# Shaping a helical minibinder against NusG

How can a small helical protein hold on to a surface made of strands and loops? The site here, on the bacterial transcription termination/antitermination protein NusG, mixes aromatic rings and prolines with charged side chains and exposed backbone. A binder has to cover the greasy parts while repaying any polar group for the water it displaces. All structures and outcomes described here come from computation, and none from measurement.

The target sequence is: MGLMWYVLRVQSSREEKIQENLQKRVKSHGLETLFGRMVIPTETVQEIKGGKKRERTRKVYPGYLYLEIDTIEDQEDNADQRYKINGQAYHLIRETPGVGDFVGDRDKPVPMSDDDVRKILKISEPKPEGEEKEVKIDFKKGDAVKIKDGPFDGFEGNVEDVDTEQGKVKVIVTIFGRATPVWLEYWQVEHG

The starting binder, 64 residues long, is: SREEEIRRIFRKNERRFIAMYDKYKKYMSEGGLSPEERDRLFRAMQEQMMKLMMEYRRELREVQ

Predicted complex (target, then binder):
């Protein structure tokens, strides 16, 4: 018996509010020992707004809340329900406004794998001092784009490749009838 | 006329662009280039293309 990680579907755009409400309810019901961390995975991304580079935080998985909950293992090794959330914790969660179903099999919550937990926690951790921020570029091959800066300003094209490491986007632009590949900085491009 | 000047500027820069494009495409098609050499050649082509497009846009602005 102990804390395991679960995925909870919550009302989109209200993830932080629901997290706060749930934490308050845990405290008011005296159930703190049944809960661990609650996480909403976010990442820092670069975007173009008004032709300028800026950083913003976005939710990696909108509409989901990740949390540790006291879990009881069924020693019968039953395929239907090997792990069962503590009943008091489960009830509290289901009564919280804006909470939907747990992610799982046929309405039964399934704990996250160790690998999935590791991924979620790595995304949510603050970066150590001196480590470079990872730039997430929101373009993929095939996207229709418009160039907003430089000598190709006003041209349109399609993304052929993305170099996330250097923050560059390769766009195919038709210039004087020639399909021409051009490497651009990600802030010179916006979705068309 | 202004339209005649715009068409002249277009045709001039079109010829220059195509000549540059064909030259670099020929170099790219030749064997024996390392990946680093191909990348350097591509960057050189893009730089020349940028200069050409900047001049083209400047010439168009001067007609207005």
């Amino acid at each position: 018996m102990g804390l395991m990680w679960y995925v909870l579907r919550v009302q989109s755009s209200r993830e932080e509010k629901i997290q706060e409400n749930l934490q308050k309810r845990v405290k008011s019901h005296g159930l703190e020992t049944l809960f661990g961390r609650m996480v909403i995975p976010t990442e820092t991304v670069q975007e173009i707004k008004g032709g300028k580079k800026r950083e913003r935080t976005r939710k990696v998985y909108p509409g989901y809340l990740y949390l540790e909950i006291d879990t009881i293992e069924d020693q019968e090794d039953n395929a239907d329900q090997r792990y069962k959330i503590n009943g008091q914790a489960y009830h509290l969660i289901r009564e919280t406004p804006g909470v939907g179903d747990f992610v799982g099999d046929r309405d039964k919550p399934v704990p996250m794998s160790d690998d999935d937990v590791r991924k979620i926690l790595k995304i949510s951790e603050p970066k150590p001092e001196g480590e470079e921020k990872e730039v997430k570029i929101d373009f993929k091959k095939g996207d229709a784009v418009k160039i907003k800066d430089g000598p190709f300003d006003g041209f349109e094209g399609n993304v052929e490749d993305v170099d996330t490491e250097q923050g560059k986007v390769k766009v195919i632009v038709t210039i004087f009838g020639r399909a021409t590949p051009v490497w651009l900085e990600y802030w010179q491009v916006e979705h068309g | 006329s202004r339209e005649e000047e715009i068409r002249r500027i277009f045709r001039k820069n079109e010829r220059r662009f195509i000549a540059m494009y064909d030259k670099y495409k020929k170099y790219m098609s030749e064997g024996g280039l390392s990946p680093e050499e191909r990348d350097r050649l591509f960057r050189a082509m893009q730089e020349q293309m940028m200069k050409l497009m900047m001049e083209y846009r400047r010439e168009l602005r001067e007609v207005q």

Two binder helices face the site. Helix 1 lies along target residues I175 to A179, while helix 2 reaches both the loop around P151 and F152 and the strand from T180 to W183. Each round makes substitutions in the parent sequence, meaning the best design so far, and is judged against it.

## Round 1: F10H/Q46N

Binder F10 rests against target F176. Binder Q46 lies against target V182 and W183 and hydrogen bonds to the W183 backbone.

The variant ranks worse. H10 only grazes F176, and N46 loses the hydrogen bond, keeping faint contact with the strand. Asparagine is one carbon shorter than glutamine and probably cannot reach as well, though the more polar ring at position 10 may share the blame.

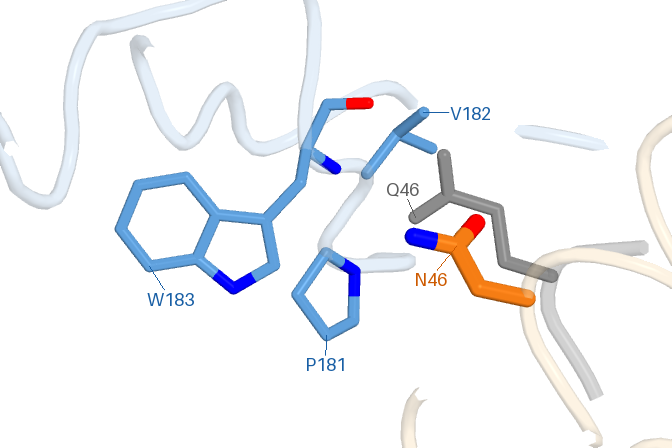
Q46N beside target P181, V182 and W183, with the old side chain in gray, the new one in orange and target residues in blue. Here and below, any dashes link polar atoms that lie close in one sampled model; the text goes by what most predictions agree on, which may be fewer bonds.

## Round 2: E14D/F42V

E14 in helix 1 also touches target F176, while F42 in helix 2 covers target P181 and W183.

This pair is predicted to be severely damaging, and no reliable bound arrangement emerges. Both side chains shrink, and both replacements are less comfortable in a helix, so lost reach and a weakened scaffold are each plausible causes.

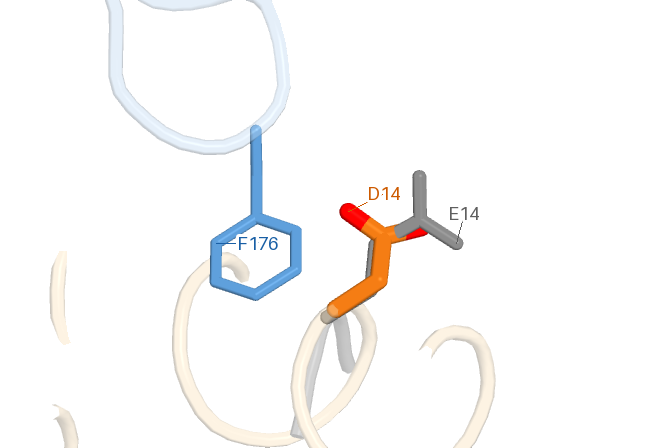
E14D shown with target F176.

## Round 3: E14R/R57Q

Binder E14 contacts target F176. Binder R57 leans on target P151 and hydrogen bonds to the backbone of D153.

The design underperforms in silico and docks differently. R14 now takes the P151 and D153 backbone, while Q57 bonds to the W183 backbone and to Q188, and touches E185. Moving the arginine may let the target loop recruit the other helix, creating new bonds without a better overall fit.

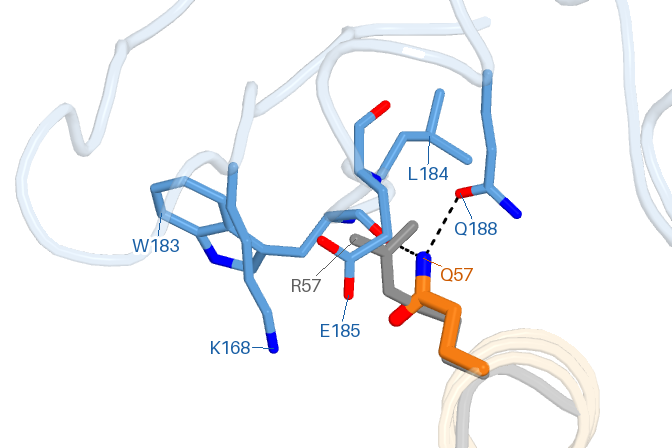
R57Q near target K168, W183, L184, E185 and Q188, with the old binder superimposed on the new pose.

## Round 4: E14Y/M49A

Here the F176 contact at E14 changes together with binder M49, which lies against target F152 and T180.

The substitutions are expected to reduce affinity. Y14 still meets F176, but A49 hardly reaches F152 and leaves T180. A methyl group probably leaves empty much of the space that methionine fills.

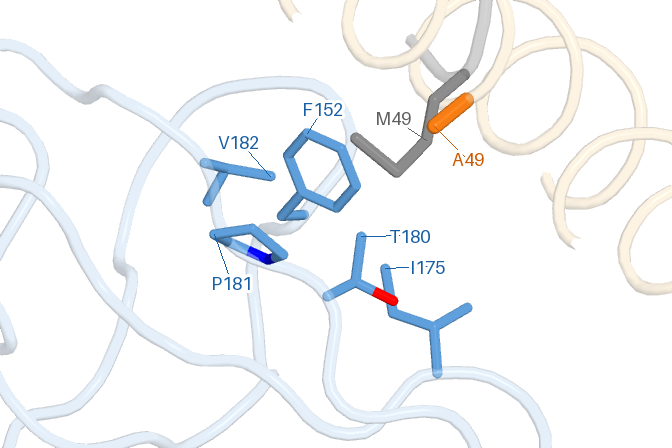
M49A amid target F152, I175, T180, P181 and V182.

## Round 5: F10Y/M50E

Binder F10 sits against target F176, and binder M50 against target P151 and F152.

The combination is predicted to be advantageous and becomes the parent sequence. Y10 and E50 keep the same partners, so the contacts do not explain the gain. Both positions may be partly exposed, letting a ring or carbon chain touch the target while a polar tip stays in water.

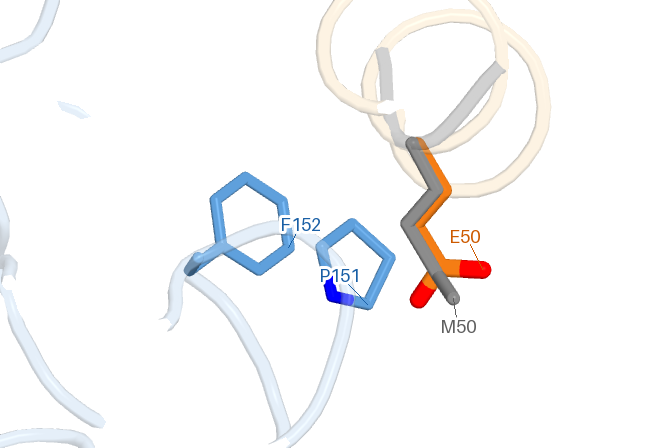
M50E next to target P151 and F152.

## Round 6: E14L/I18K

In the new parent, E14 still borders target F176, and binder I18 lies against target R178.

The variant ranks far worse, with no dependable placement on the target. Lysine puts a positive charge beside an arginine, so repulsion is a reasonable suspect. However, every replacement tried at position 14 belongs to a losing pair, and leucine cannot be cleared.

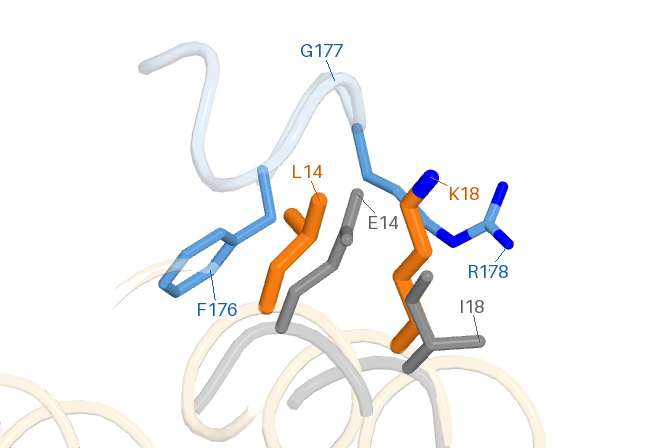
E14L/I18K, overlaid on the earlier design's pose, with target F176, G177 and R178.

## Round 7: F17M/Y56W

Binder F17 spans target I175, F176 and R178. Binder Y56 approaches F176 from helix 2.

A large loss of affinity is predicted, and the complex cannot be modelled with confidence. Methionine lacks the flat face of phenylalanine, while tryptophan needs more room than tyrosine. Either could disturb the cluster around F176.

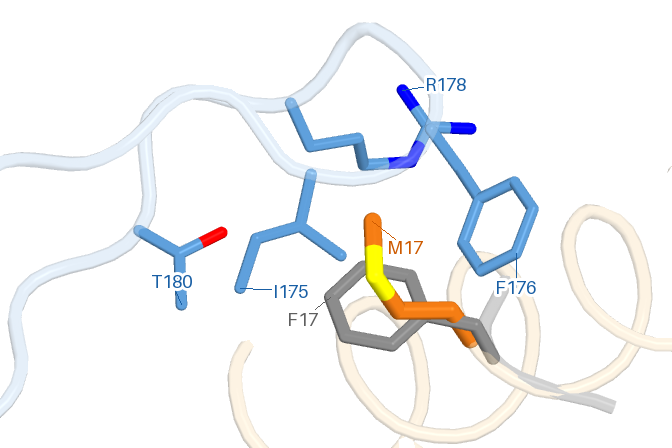
F17M with target I175, F176, R178 and T180, the variant placed on the earlier design's pose.

## Round 8: F42R/M53S

Binder F42 covers target P181 and W183, and binder M53 nestles among target P151, F152, F155 and I175.

The pair underperforms badly in silico and yields no trustworthy pose. Serine is too small and polar to fill a hydrophobic hollow, and arginine brings charge to a ring contact. The likely cost is nonpolar packing at two separate places along helix 2.

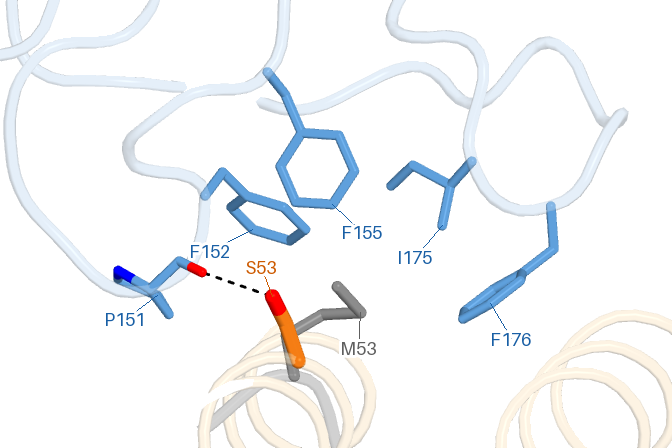
M53S surrounded by target P151, F152, F155, I175 and F176.

## Round 9: M53L/R57K

M53 occupies that same hollow, and binder R57, one turn further on, hydrogen bonds to the target's D153 backbone.

These substitutions are expected to enhance affinity, and both enter the parent sequence. L53 retains methionine's partners, and K57 bonds to the backbone of both P151 and D153. Elsewhere, binder Q46 gains contact with F152 as binder M49 loses V182. Leucine may fill the hollow with less flexibility to give up, and lysine may suit the loop's carbonyls, but their contributions cannot be separated.

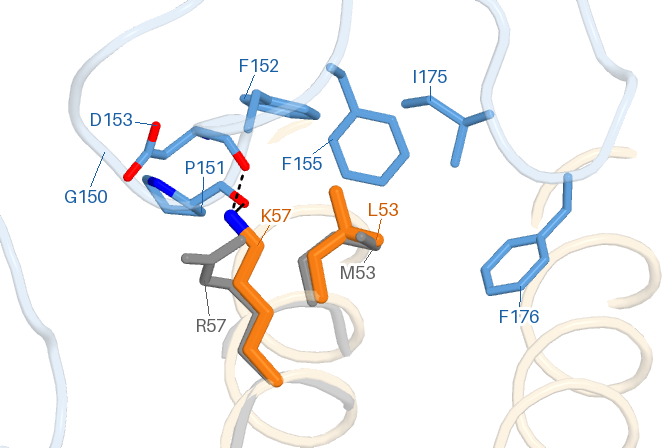
M53L/R57K with target G150 to D153, F155, I175 and F176, the old binder superimposed on the new pose.

## Round 10: E36Q/Q46A

Binder E36 has no persistent target partner. Binder Q46 touches target F152 and V182 and bonds to the W183 backbone.

The result ranks far below the parent. Neither Q36 nor A46 engages the target consistently, and a new salt bridge from binder D22 to target R178 does not compensate. Together with round 1, this suggests that position 46 needs glutamine's reach and amide.

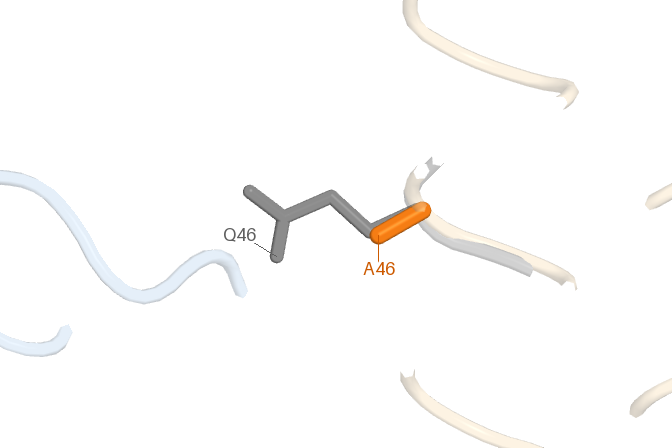
Q46A, with the old binder superimposed on the new pose and no target residue near enough to draw.

## Round 11: Y10I/L53Y

Binder Y10 contacts target F176, while binder L53 sits among target P151, F152, F155 and I175.

This change is predicted to be highly damaging, leaving the binding mode unresolved. Tyrosine may be too bulky for the hollow, much as serine seems too small. Losing the ring at position 10 could add to the penalty.

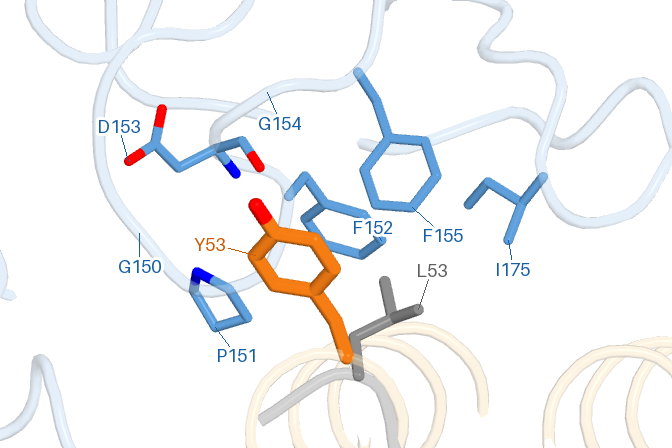
L53Y beside target G150 to F155 and I175, the variant overlaid on the earlier design's pose.

## Round 12: F17I/D39Y

Binder F17 bridges target I175, F176 and R178, whereas binder D39 makes no lasting target contact.

Affinity is expected to fall. I17 keeps only F176, and binder M49 shifts from T180 to I175. Y39 gains a hydrogen bond to target D107 and the D22 salt bridge appears again, but these apparently cannot replace the broad coverage of the phenylalanine ring.

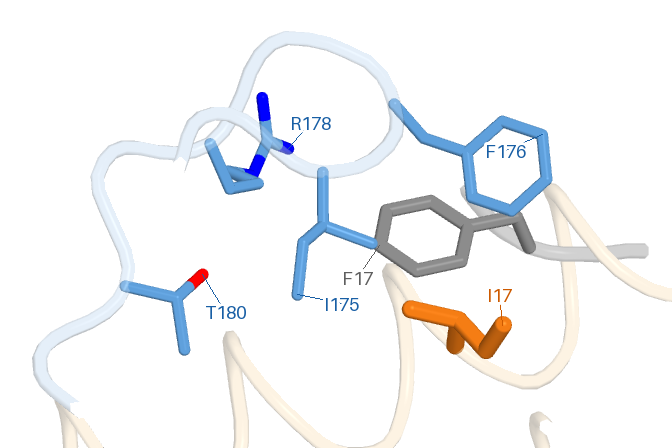
F17I with target I175, F176, R178 and T180.

## Round 13: D22Q/Y56F

In the parent, binder D22 just brushes target R178, and binder Y56 rests on target F176.

The variant ranks worse. F56 preserves the ring contact, while Q22 has no stable partner. The small contact change explains little, though losing a negative charge near R178, or the tyrosine hydroxyl, could matter.

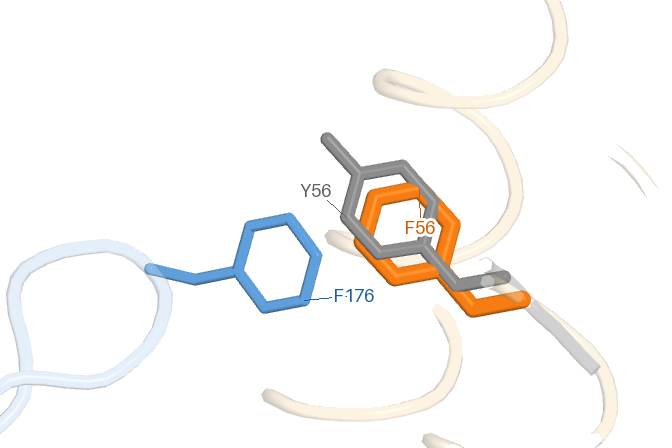
Y56F alongside target F176.

## Round 14: Y10K/E50M

Binder Y10 lies against target F176, and binder E50 against target P151 and F152.

The pair is predicted to be damaging. M50 restores the starting residue and keeps both partners, but K10 makes only marginal contact with F176. Loss of the aromatic face is the visible explanation, although the reversion at position 50 may also cost something.

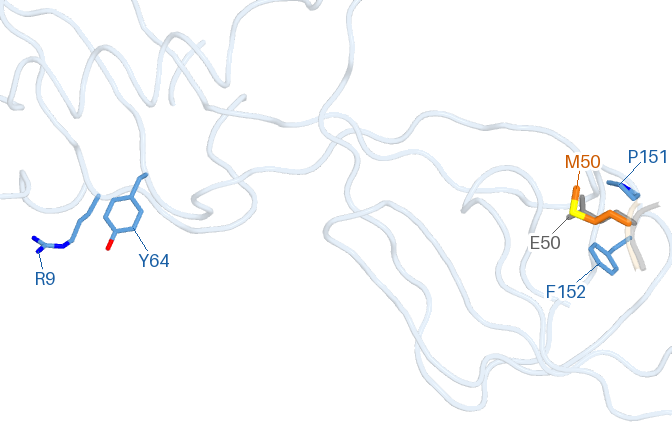
E50M near target R9, Y64, P151 and F152.

## Round 15: I18N/M49I

Binder I18 makes a nonpolar contact with target R178, and binder M49 touches target F152 and T180.

This design outperforms the parent in silico and replaces it. N18 hydrogen bonds to R178, binder D22 forms a salt bridge with the same arginine, and I49 keeps F152 while giving up T180. Polar partners probably suit the arginine's charged tip, although isoleucine may contribute too. The salt bridge also appears in losing rounds 10 and 12, so it does not guarantee a gain.

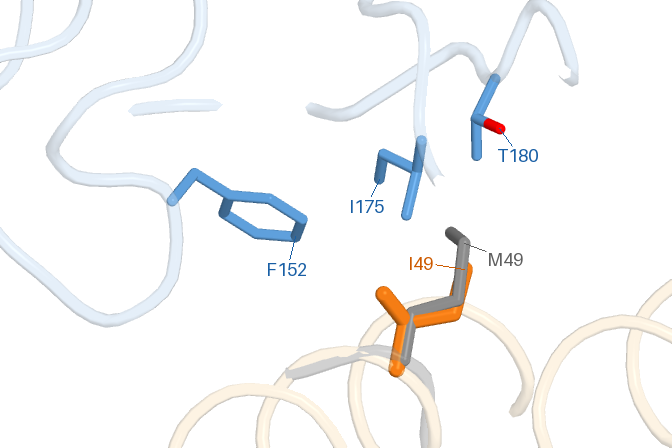
M49I with target F152, I175 and T180, the old binder superimposed on the new pose.

## Round 16: Y10F/I49S

Binder Y10 contacts target F176, and the newly installed I49 contacts target F152.

The substitutions are expected to reduce affinity. F10 and S49 keep those partners, so the contacts alone give no explanation. As with alanine in round 4, a small residue at position 49 probably buries too little surface, and the missing hydroxyl at position 10 may also count.

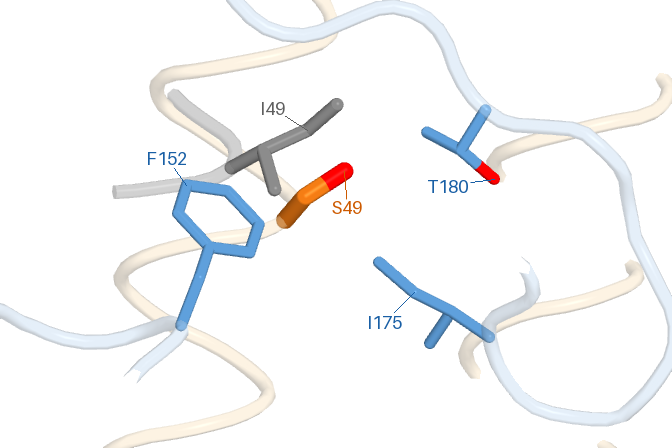
I49S near target F152, I175 and T180.

## The resulting design

The best design comes from round 15 and carries F10Y/I18N/M49I/M50E/M53L/R57K. It ranks far above the starting binder, and its interface is predicted with confidence.

Its sequence is: SREEEIRRIYRKNERRFNAMYDKYKKYMSEGGLSPEERDRLFRAMQEQIEKLLMEYKRELREVQ

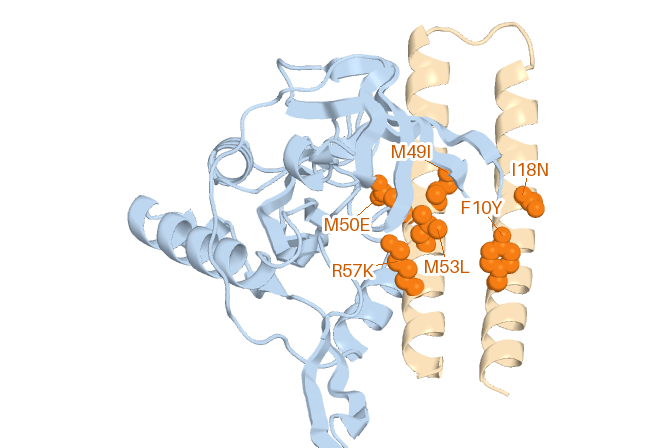
The whole final complex, with the target in pale blue, the binder in pale orange and side chains that differ from the start as orange spheres.

## What this target wants

Because substitutions come in pairs, each preference is an inference. The predictions favor a hydrophobic center on helix 2, with a medium-sized aliphatic residue such as L53 against target F152, F155 and I175, and I49 alongside. They also favor aromatic rings at binder positions 10, 17 and 56 around target F176, with E14 retained nearby, and F42 over target P181 and W183.

Around that center, the models prefer polar groups with specific partners: Q46 for the target's W183 backbone, K57 for the P151 and D153 backbone, and Y21 for the A179 backbone. Binder N18 and D22 complement target R178, and E50 can sit against target P151 and F152 despite its charge.

The predictions argue against shortening Q46, placing small residues at 49 or 53, crowding 53 with a large ring, removing the aromatic contacts, or adding positive charge beside target R178. New bonds elsewhere are not predicted to make up for losing these central contacts.